Nanobody variants against a Bacteroidota ribosome-associated protein

The target was a ribosome-associated protein from Bacteroidota, or possibly one domain of it: MQTIEFLLEGEYIELLKLLKAVNIAQTGGHAKMIVDDELVVRNGEVETRRRAKLVKGDVLVIDEEIEITIV

The starting nanobody, numbered sequentially along its chain, was: QVQLVESGGGLVQAGGSLRLSCAASGFTFSEYNMGWYRQAPGKQRELVAAINRYGSTDYADFVEGRFTISRGNAKNTVYLQMNSLSVEDTAVYYCATIRSLLRIGEPDYWGQGTQVTVSS

Predicted starting complex, target first:
Amino acid sequence: MQTIEFLLEGEYIELLKLLKAVNIAQTGGHAKMIVDDELVVRNGEVETRRRAKLVKGDVLVIDEEIEITIV
Amino acid sequence: QVQLVESGGGLVQAGGSLRLSCAASGFTFSEYNMGWYRQAPGKQRELVAAINRYGSTDYADFVEGRFTISRGNAKNTVYLQMNSLSVEDTAVYYCATIRSLLRIGEPDYWGQGTQVTVSS
Repeated sequence: MQTIEFLLEGEYIELLKLLKAVNIAQTGGHAKMIVDDELVVRNGEVETRRRAKLVKGDVLVIDEEIEITIV
Repeated sequence: QVQLVESGGGLVQAGGSLRLSCAASGFTFSEYNMGWYRQAPGKQRELVAAINRYGSTDYADFVEGRFTISRGNAKNTVYLQMNSLSVEDTAVYYCATIRSLLRIGEPDYWGQGTQVTVSS
């Protein structure tokens, strides 16, 4: 499993923006497809809200292949 | 066992339109993400458009709103409506299955392709 630490510079980052920022998604449309396909597990639960506000301490697992920790 | 058969290609004048179809068999079509890719002579295959199993779409930047991907799950078919075609769109167009949306540039199964030629 690949792991990524994402440094949060504000209070939160929206899920679609996070996926693009870490280069998992190349476009907004690609990010939407990933979320809509139920590939994002946030803190152990599937996250389907495209604009979910991610905060420090959140752990995302994408398609069981990539783990992202918001730091 | 997986088969993808593209149709609808041909010769068209610049500014014209074509609709590509891809008939799929040998798998549960409604469970798969699908994509259209193209390859011009001397270039690598590139994503044109993708559609996930729920109907969400993504387009390459060069599409610029000219193309529309869609799917008919009852007909096991994915479509690409191409409008405002230009010479740069000349390529072989391929339908493909996408197993991992994390690797949308690396589809699993490919069709044989259909030639699209745009004349000026």

All structures were computer models of the binder with its target, and all outcomes were predicted from them rather than measured.

The first design, Arg53Lys in the binder's CDR2, came out behind the starting nanobody in the prediction. Arg53 had rested against target Asp37 and formed a salt bridge with it. Lysine kept the positive charge, but the variant could not be placed reliably, which suggested that arginine's reach or broad guanidinium group also mattered.

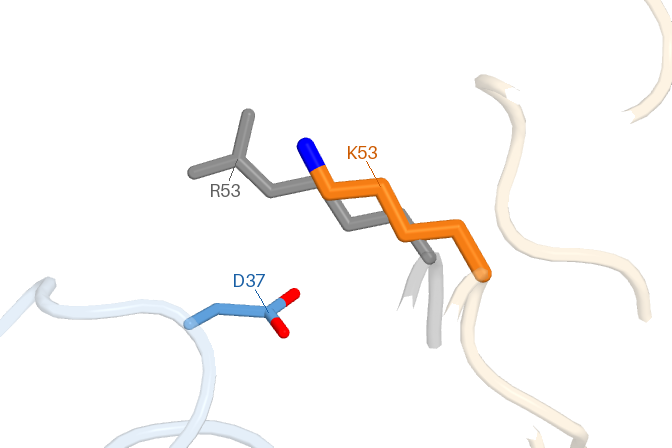
Binder mutation Arg53Lys beside target Asp37, with the old side chain in gray, the new one in orange and the target in blue. Only one of the repeated predictions is pictured each time, with dashes for its possible hydrogen bonds; only those that persist from model to model count as bonds in the text.

Leu101Tyr, in CDR3, was far inferior to the start by the score. Leu101 had lain against target Met33, Ile34, Asp37 and Leu39, while its backbone hydrogen-bonded to target His30. With tyrosine, the model found no dependable binding arrangement. A large ring with a polar tip may have fitted this mostly nonpolar patch poorly.

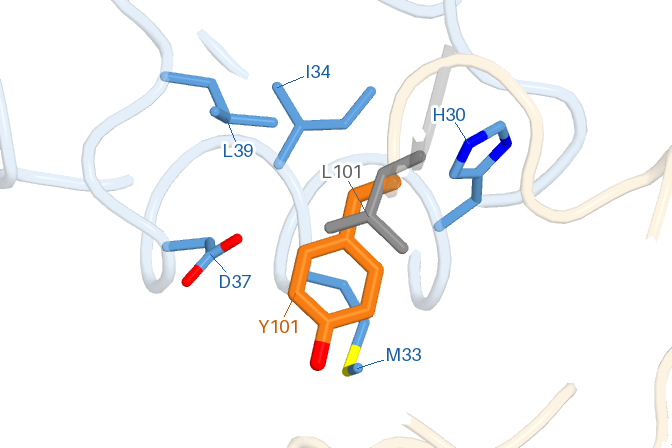
Binder mutation Leu101Tyr with target His30, Met33, Ile34, Asp37 and Leu39.

The Leu101Phe design was expected to be a weaker binder than the start. Phenylalanine lacked tyrosine's hydroxyl, yet its placement was also uncertain. Hydrophobicity alone apparently could not replace leucine's fit around target Met33 and Leu39.

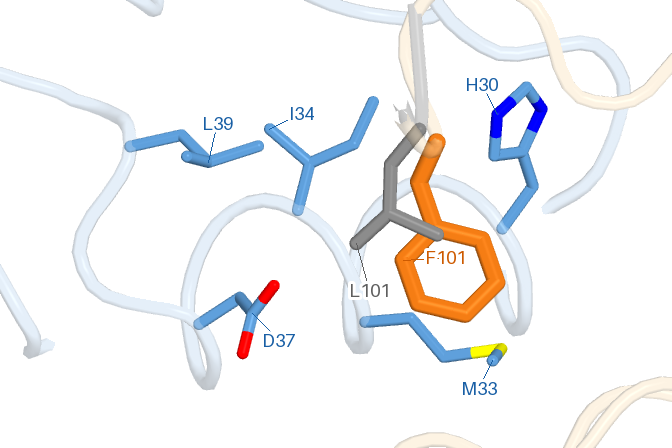
Binder mutation Leu101Phe with target His30, Met33, Ile34, Asp37 and Leu39.

With Ile104Leu, in CDR3, the modelled interface improved greatly, and this design became the running best. Both side chains packed against target His30, and elsewhere binder Leu101 lost its contact with target Ile34. These contacts did not explain the gain. Moving the side chain's branch one carbon away from the backbone may have let the loop sit more comfortably.

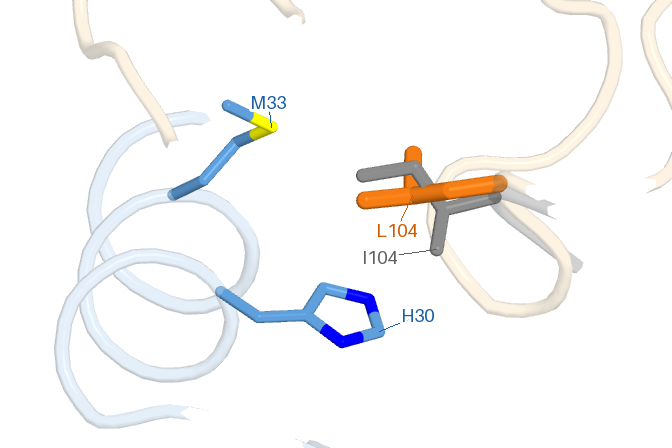
Binder mutation Ile104Leu with target His30 and Met33.

Leu101Phe, now added to the design carrying Leu104, came out far behind the running best in the prediction. Leu101 had still touched target Met33, Asp37 and Leu39 and made its backbone hydrogen bond to target His30. The phenylalanine variant again lacked a trustworthy placement, so the mutation at 104 did not seem to have made room for a ring.

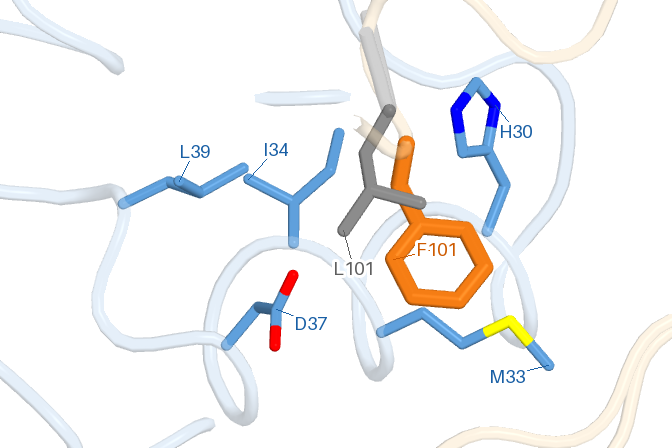
Binder mutation Leu101Phe in the Leu104 design, with target His30, Met33, Ile34, Asp37 and Leu39.

Arg53His, in CDR2, was inferior to the running best by the score. Histidine made a hydrogen bond to target Asp37 in place of arginine's salt bridge and packing, and binder Asn52 no longer packed against target Met33. Histidine is shorter and mostly neutral. Together with the lysine result, this suggested that the site favored both the charge and the shape of arginine.

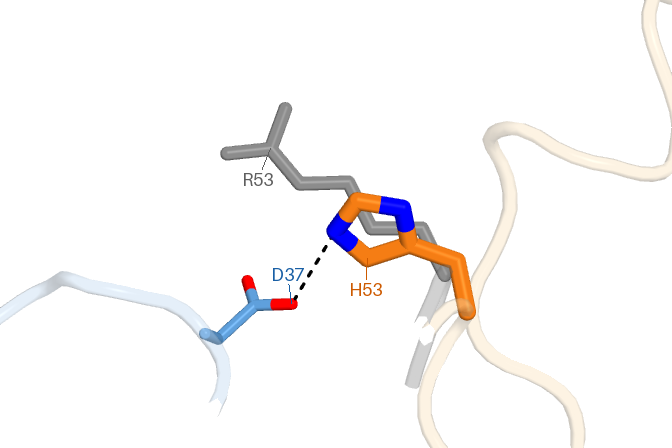
Binder mutation Arg53His beside target Asp37.

The modelled interface deteriorated sharply with Tyr54Asp, also in CDR2. The tyrosine had lain against target Asp36 and Asp37. Aspartate gave up that packing and put a negative charge near Asp36, while binder Arg53 lost its packing against Asp37. Repulsion from this acidic stretch of target helix probably added to the cost of losing the ring.

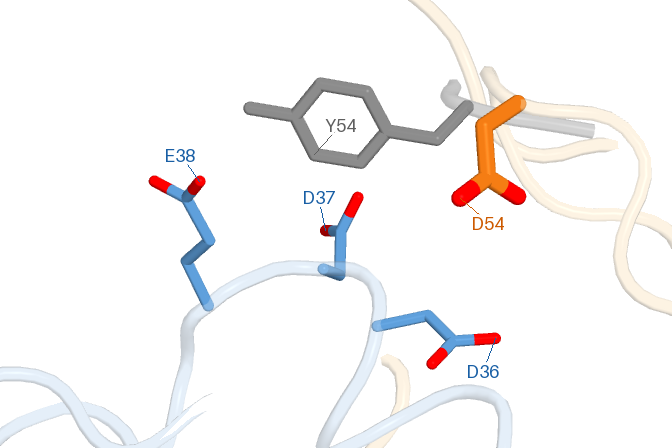
Binder mutation Tyr54Asp with target Asp36, Asp37 and Glu38.

The Leu101Asn design was expected to be a much weaker binder than the running best. Its binding geometry was too uncertain for new contacts to be assigned. Asparagine is close to leucine in size but polar, so the likely cost was the loss of a nonpolar surface against target Met33 and Leu39.

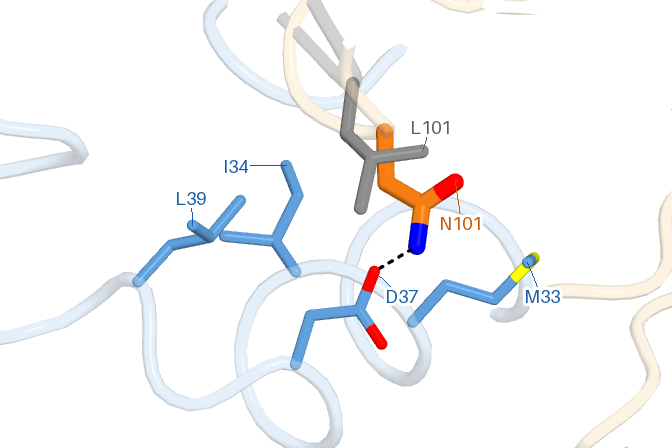
Binder mutation Leu101Asn with target Met33, Ile34, Asp37 and Leu39.

Arg103Lys, in CDR3, came out behind the running best in the prediction. Arg103 had formed a salt bridge with target Glu65, whereas lysine held no consistent contact with the target. As at binder position 53, keeping the charge was not enough, perhaps because the shorter side chain reached the carboxylate less easily.

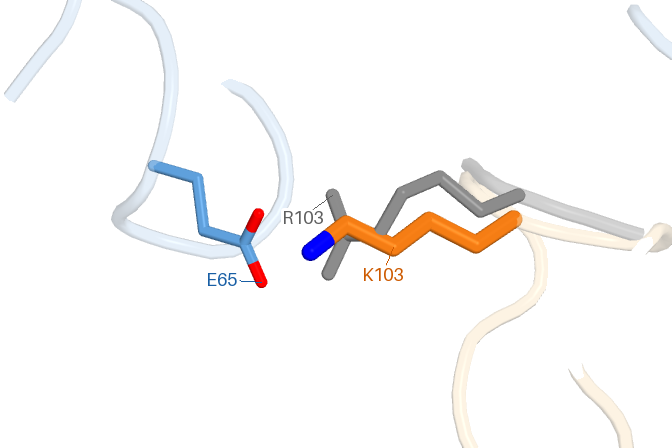
Binder mutation Arg103Lys beside target Glu65.

Tyr54Arg was about level with the running best by the score and was not carried forward. In place of tyrosine's packing against target Asp36 and Asp37, arginine hydrogen-bonded to the backbone of Asp36 and lay against target Glu38, forming a salt bridge there. The new interactions seemed to offset those lost, and the contrast with aspartate fitted the negative charge of this surface.

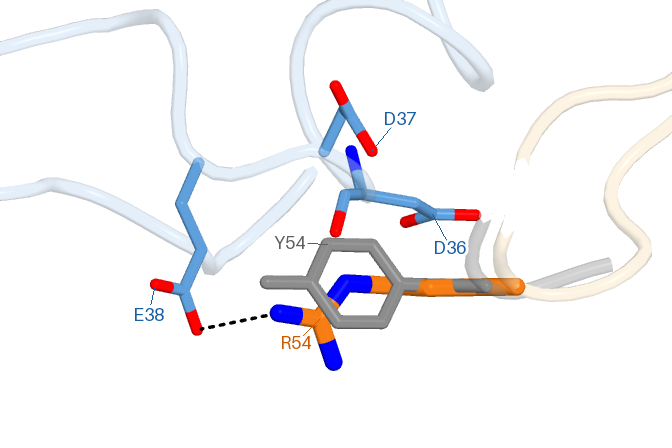
Binder mutation Tyr54Arg with target Asp36, Asp37 and Glu38.

The design with Asn33Ala, in the binder's CDR1, was superior by the score and became the running best, retaining Leu104. The asparagine had only grazed target Asp37, and alanine made no persistent contact with the target. No new interaction accounted for the gain, although removing a poorly partnered polar group from the edge of the interface may have helped.

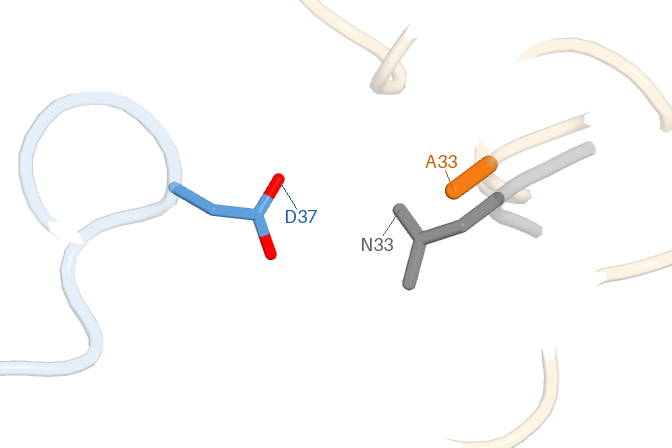
Binder mutation Asn33Ala beside target Asp37.

With Asp58Thr, in CDR2, the modelled interface deteriorated greatly. Asp58 had hydrogen-bonded to target Thr27 and to the backbone of target His30, and had packed against Gly29 and His30. Threonine kept the Thr27 bond and the Gly29 contact and also touched target Met33, but it lost the interactions with His30, and binder Ala50 lost contact with Met33. A carboxylate was probably the better partner for the backbone near the start of this target helix.

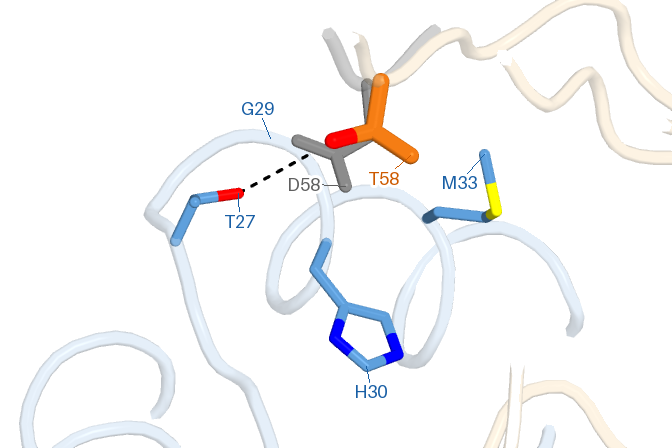
Binder mutation Asp58Thr with target Thr27, Gly29, His30 and Met33.

Tyr32Arg, in CDR1, came out ahead in the prediction and joined Ala33 and Leu104 in the running best. Neither tyrosine nor arginine kept a regular contact with the target, so the contacts left the result unexplained. One possibility was a longer-range attraction between the added positive charge and the target's acidic surface.

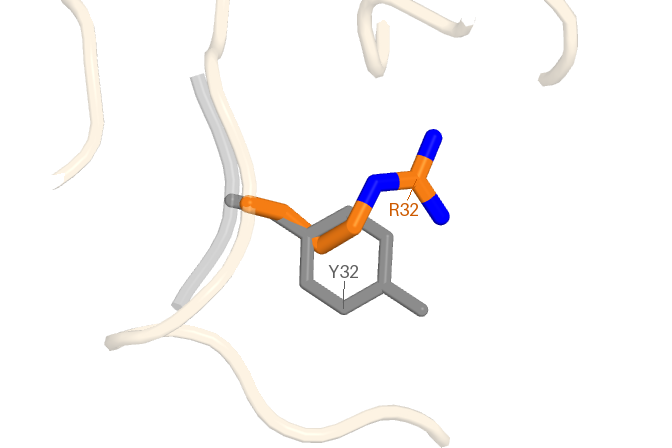
Binder mutation Tyr32Arg, with no target residue near enough to be drawn.

Leu104Ile, which restored the starting residue in CDR3, was inferior to the running best by the score. Once again both isomers rested against target His30, and the contacts did not distinguish them. The predicted preference for leucine thus held with the CDR1 mutations present, and Leu104 stayed.

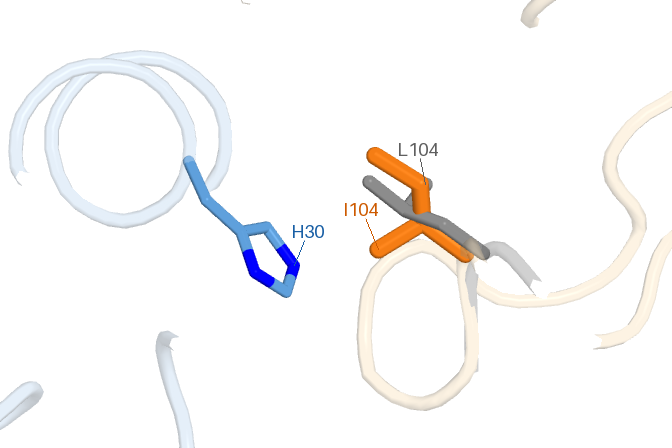
Binder mutation Leu104Ile beside target His30.

The Leu101Thr design was expected to be a weaker binder than the running best. Threonine kept the backbone hydrogen bond to target His30 and the contact with target Met33, but lost target Leu39 and exchanged packing against target Asp37 for a hydrogen bond. In CDR3, binder Ser100 gained a hydrogen bond to target Asp63, and the backbone of binder Leu102 gained one to His30. In CDR2, binder Asn52 gained contact with Asp37 but lost its bond to the Met33 backbone, and binder Arg53 lost both its packing against Asp37 and its bond to that residue's backbone. The new, mostly polar contacts apparently did not repay these losses.

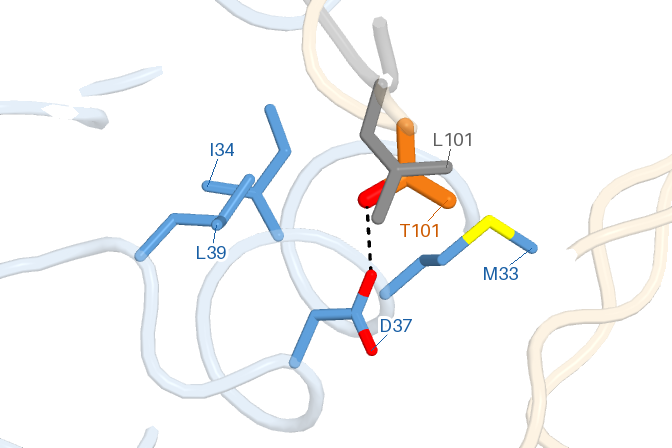
Binder mutation Leu101Thr with target Met33, Ile34, Asp37 and Leu39.

Ser100Asp, in CDR3, came out roughly even with the running best in the prediction and was not kept. Serine had only brushed target Asp63 and Glu65, and aspartate placed a like charge near both. Binder Ala50 also lost contact with target Met33, as did binder Leu102 with Glu65. These changes looked unfavorable and did not explain the even outcome.

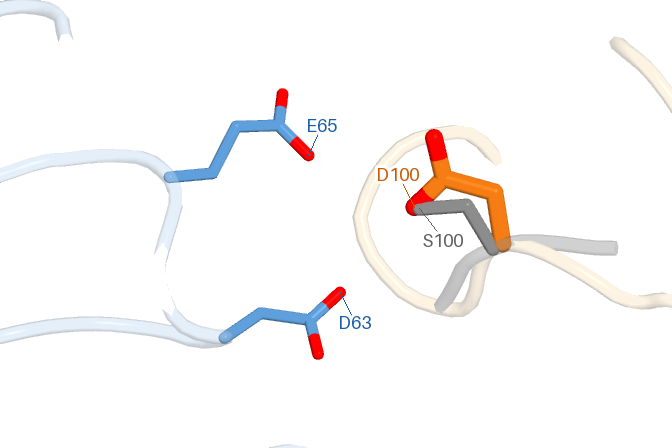
Binder mutation Ser100Asp with target Asp63 and Glu65.

The best design overall carried Tyr32Arg, Asn33Ala and Ile104Leu. It was expected to be a much stronger binder than the start, and its interface was modelled with confidence. Its sequence was: QVQLVESGGGLVQAGGSLRLSCAASGFTFSERAMGWYRQAPGKQRELVAAINRYGSTDYADFVEGRFTISRGNAKNTVYLQMNSLSVEDTAVYYCATIRSLLRLGEPDYWGQGTQVTVSS

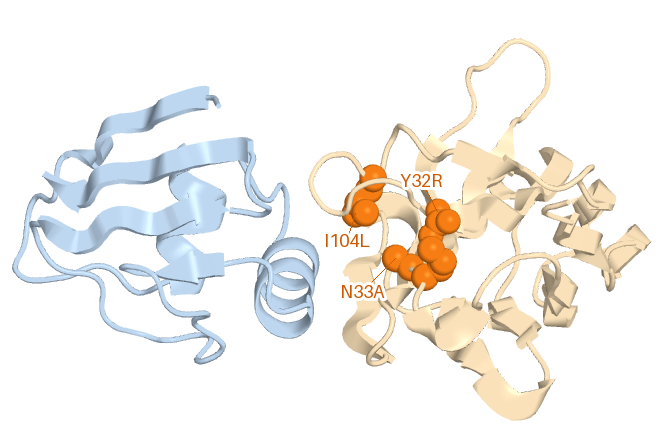
The whole final complex, with the target in pale blue, the binder in pale orange and the side chains that differ from the start as orange spheres.

The predictions favored a binder that covered the target helix around His30 and Met33 while pairing with nearby acidic residues. In CDR3, this meant leucine at 101 against target Met33, Asp37 and Leu39, leucine rather than isoleucine at 104 against target His30, and arginine at 103 for target Glu65. In CDR2, it meant arginine at 53, which bridged to target Asp37 and Glu38 in the final model, tyrosine or arginine at 54, and aspartate at 58 for target Thr27 and His30. Binder Ala50, Asn52 and Ser56 also touched target Met33, and binder Leu102 lay against target Ile34, Ile62, Asp63 and Glu65, but these positions were not varied. In CDR1, arginine at 32 and alanine at 33 were preferred despite having no stable contact with the target.

The predictions disfavored aromatic or polar replacements at binder position 101, a negative charge at 54, threonine at 58, histidine at 53, and lysine in place of arginine at either 53 or 103.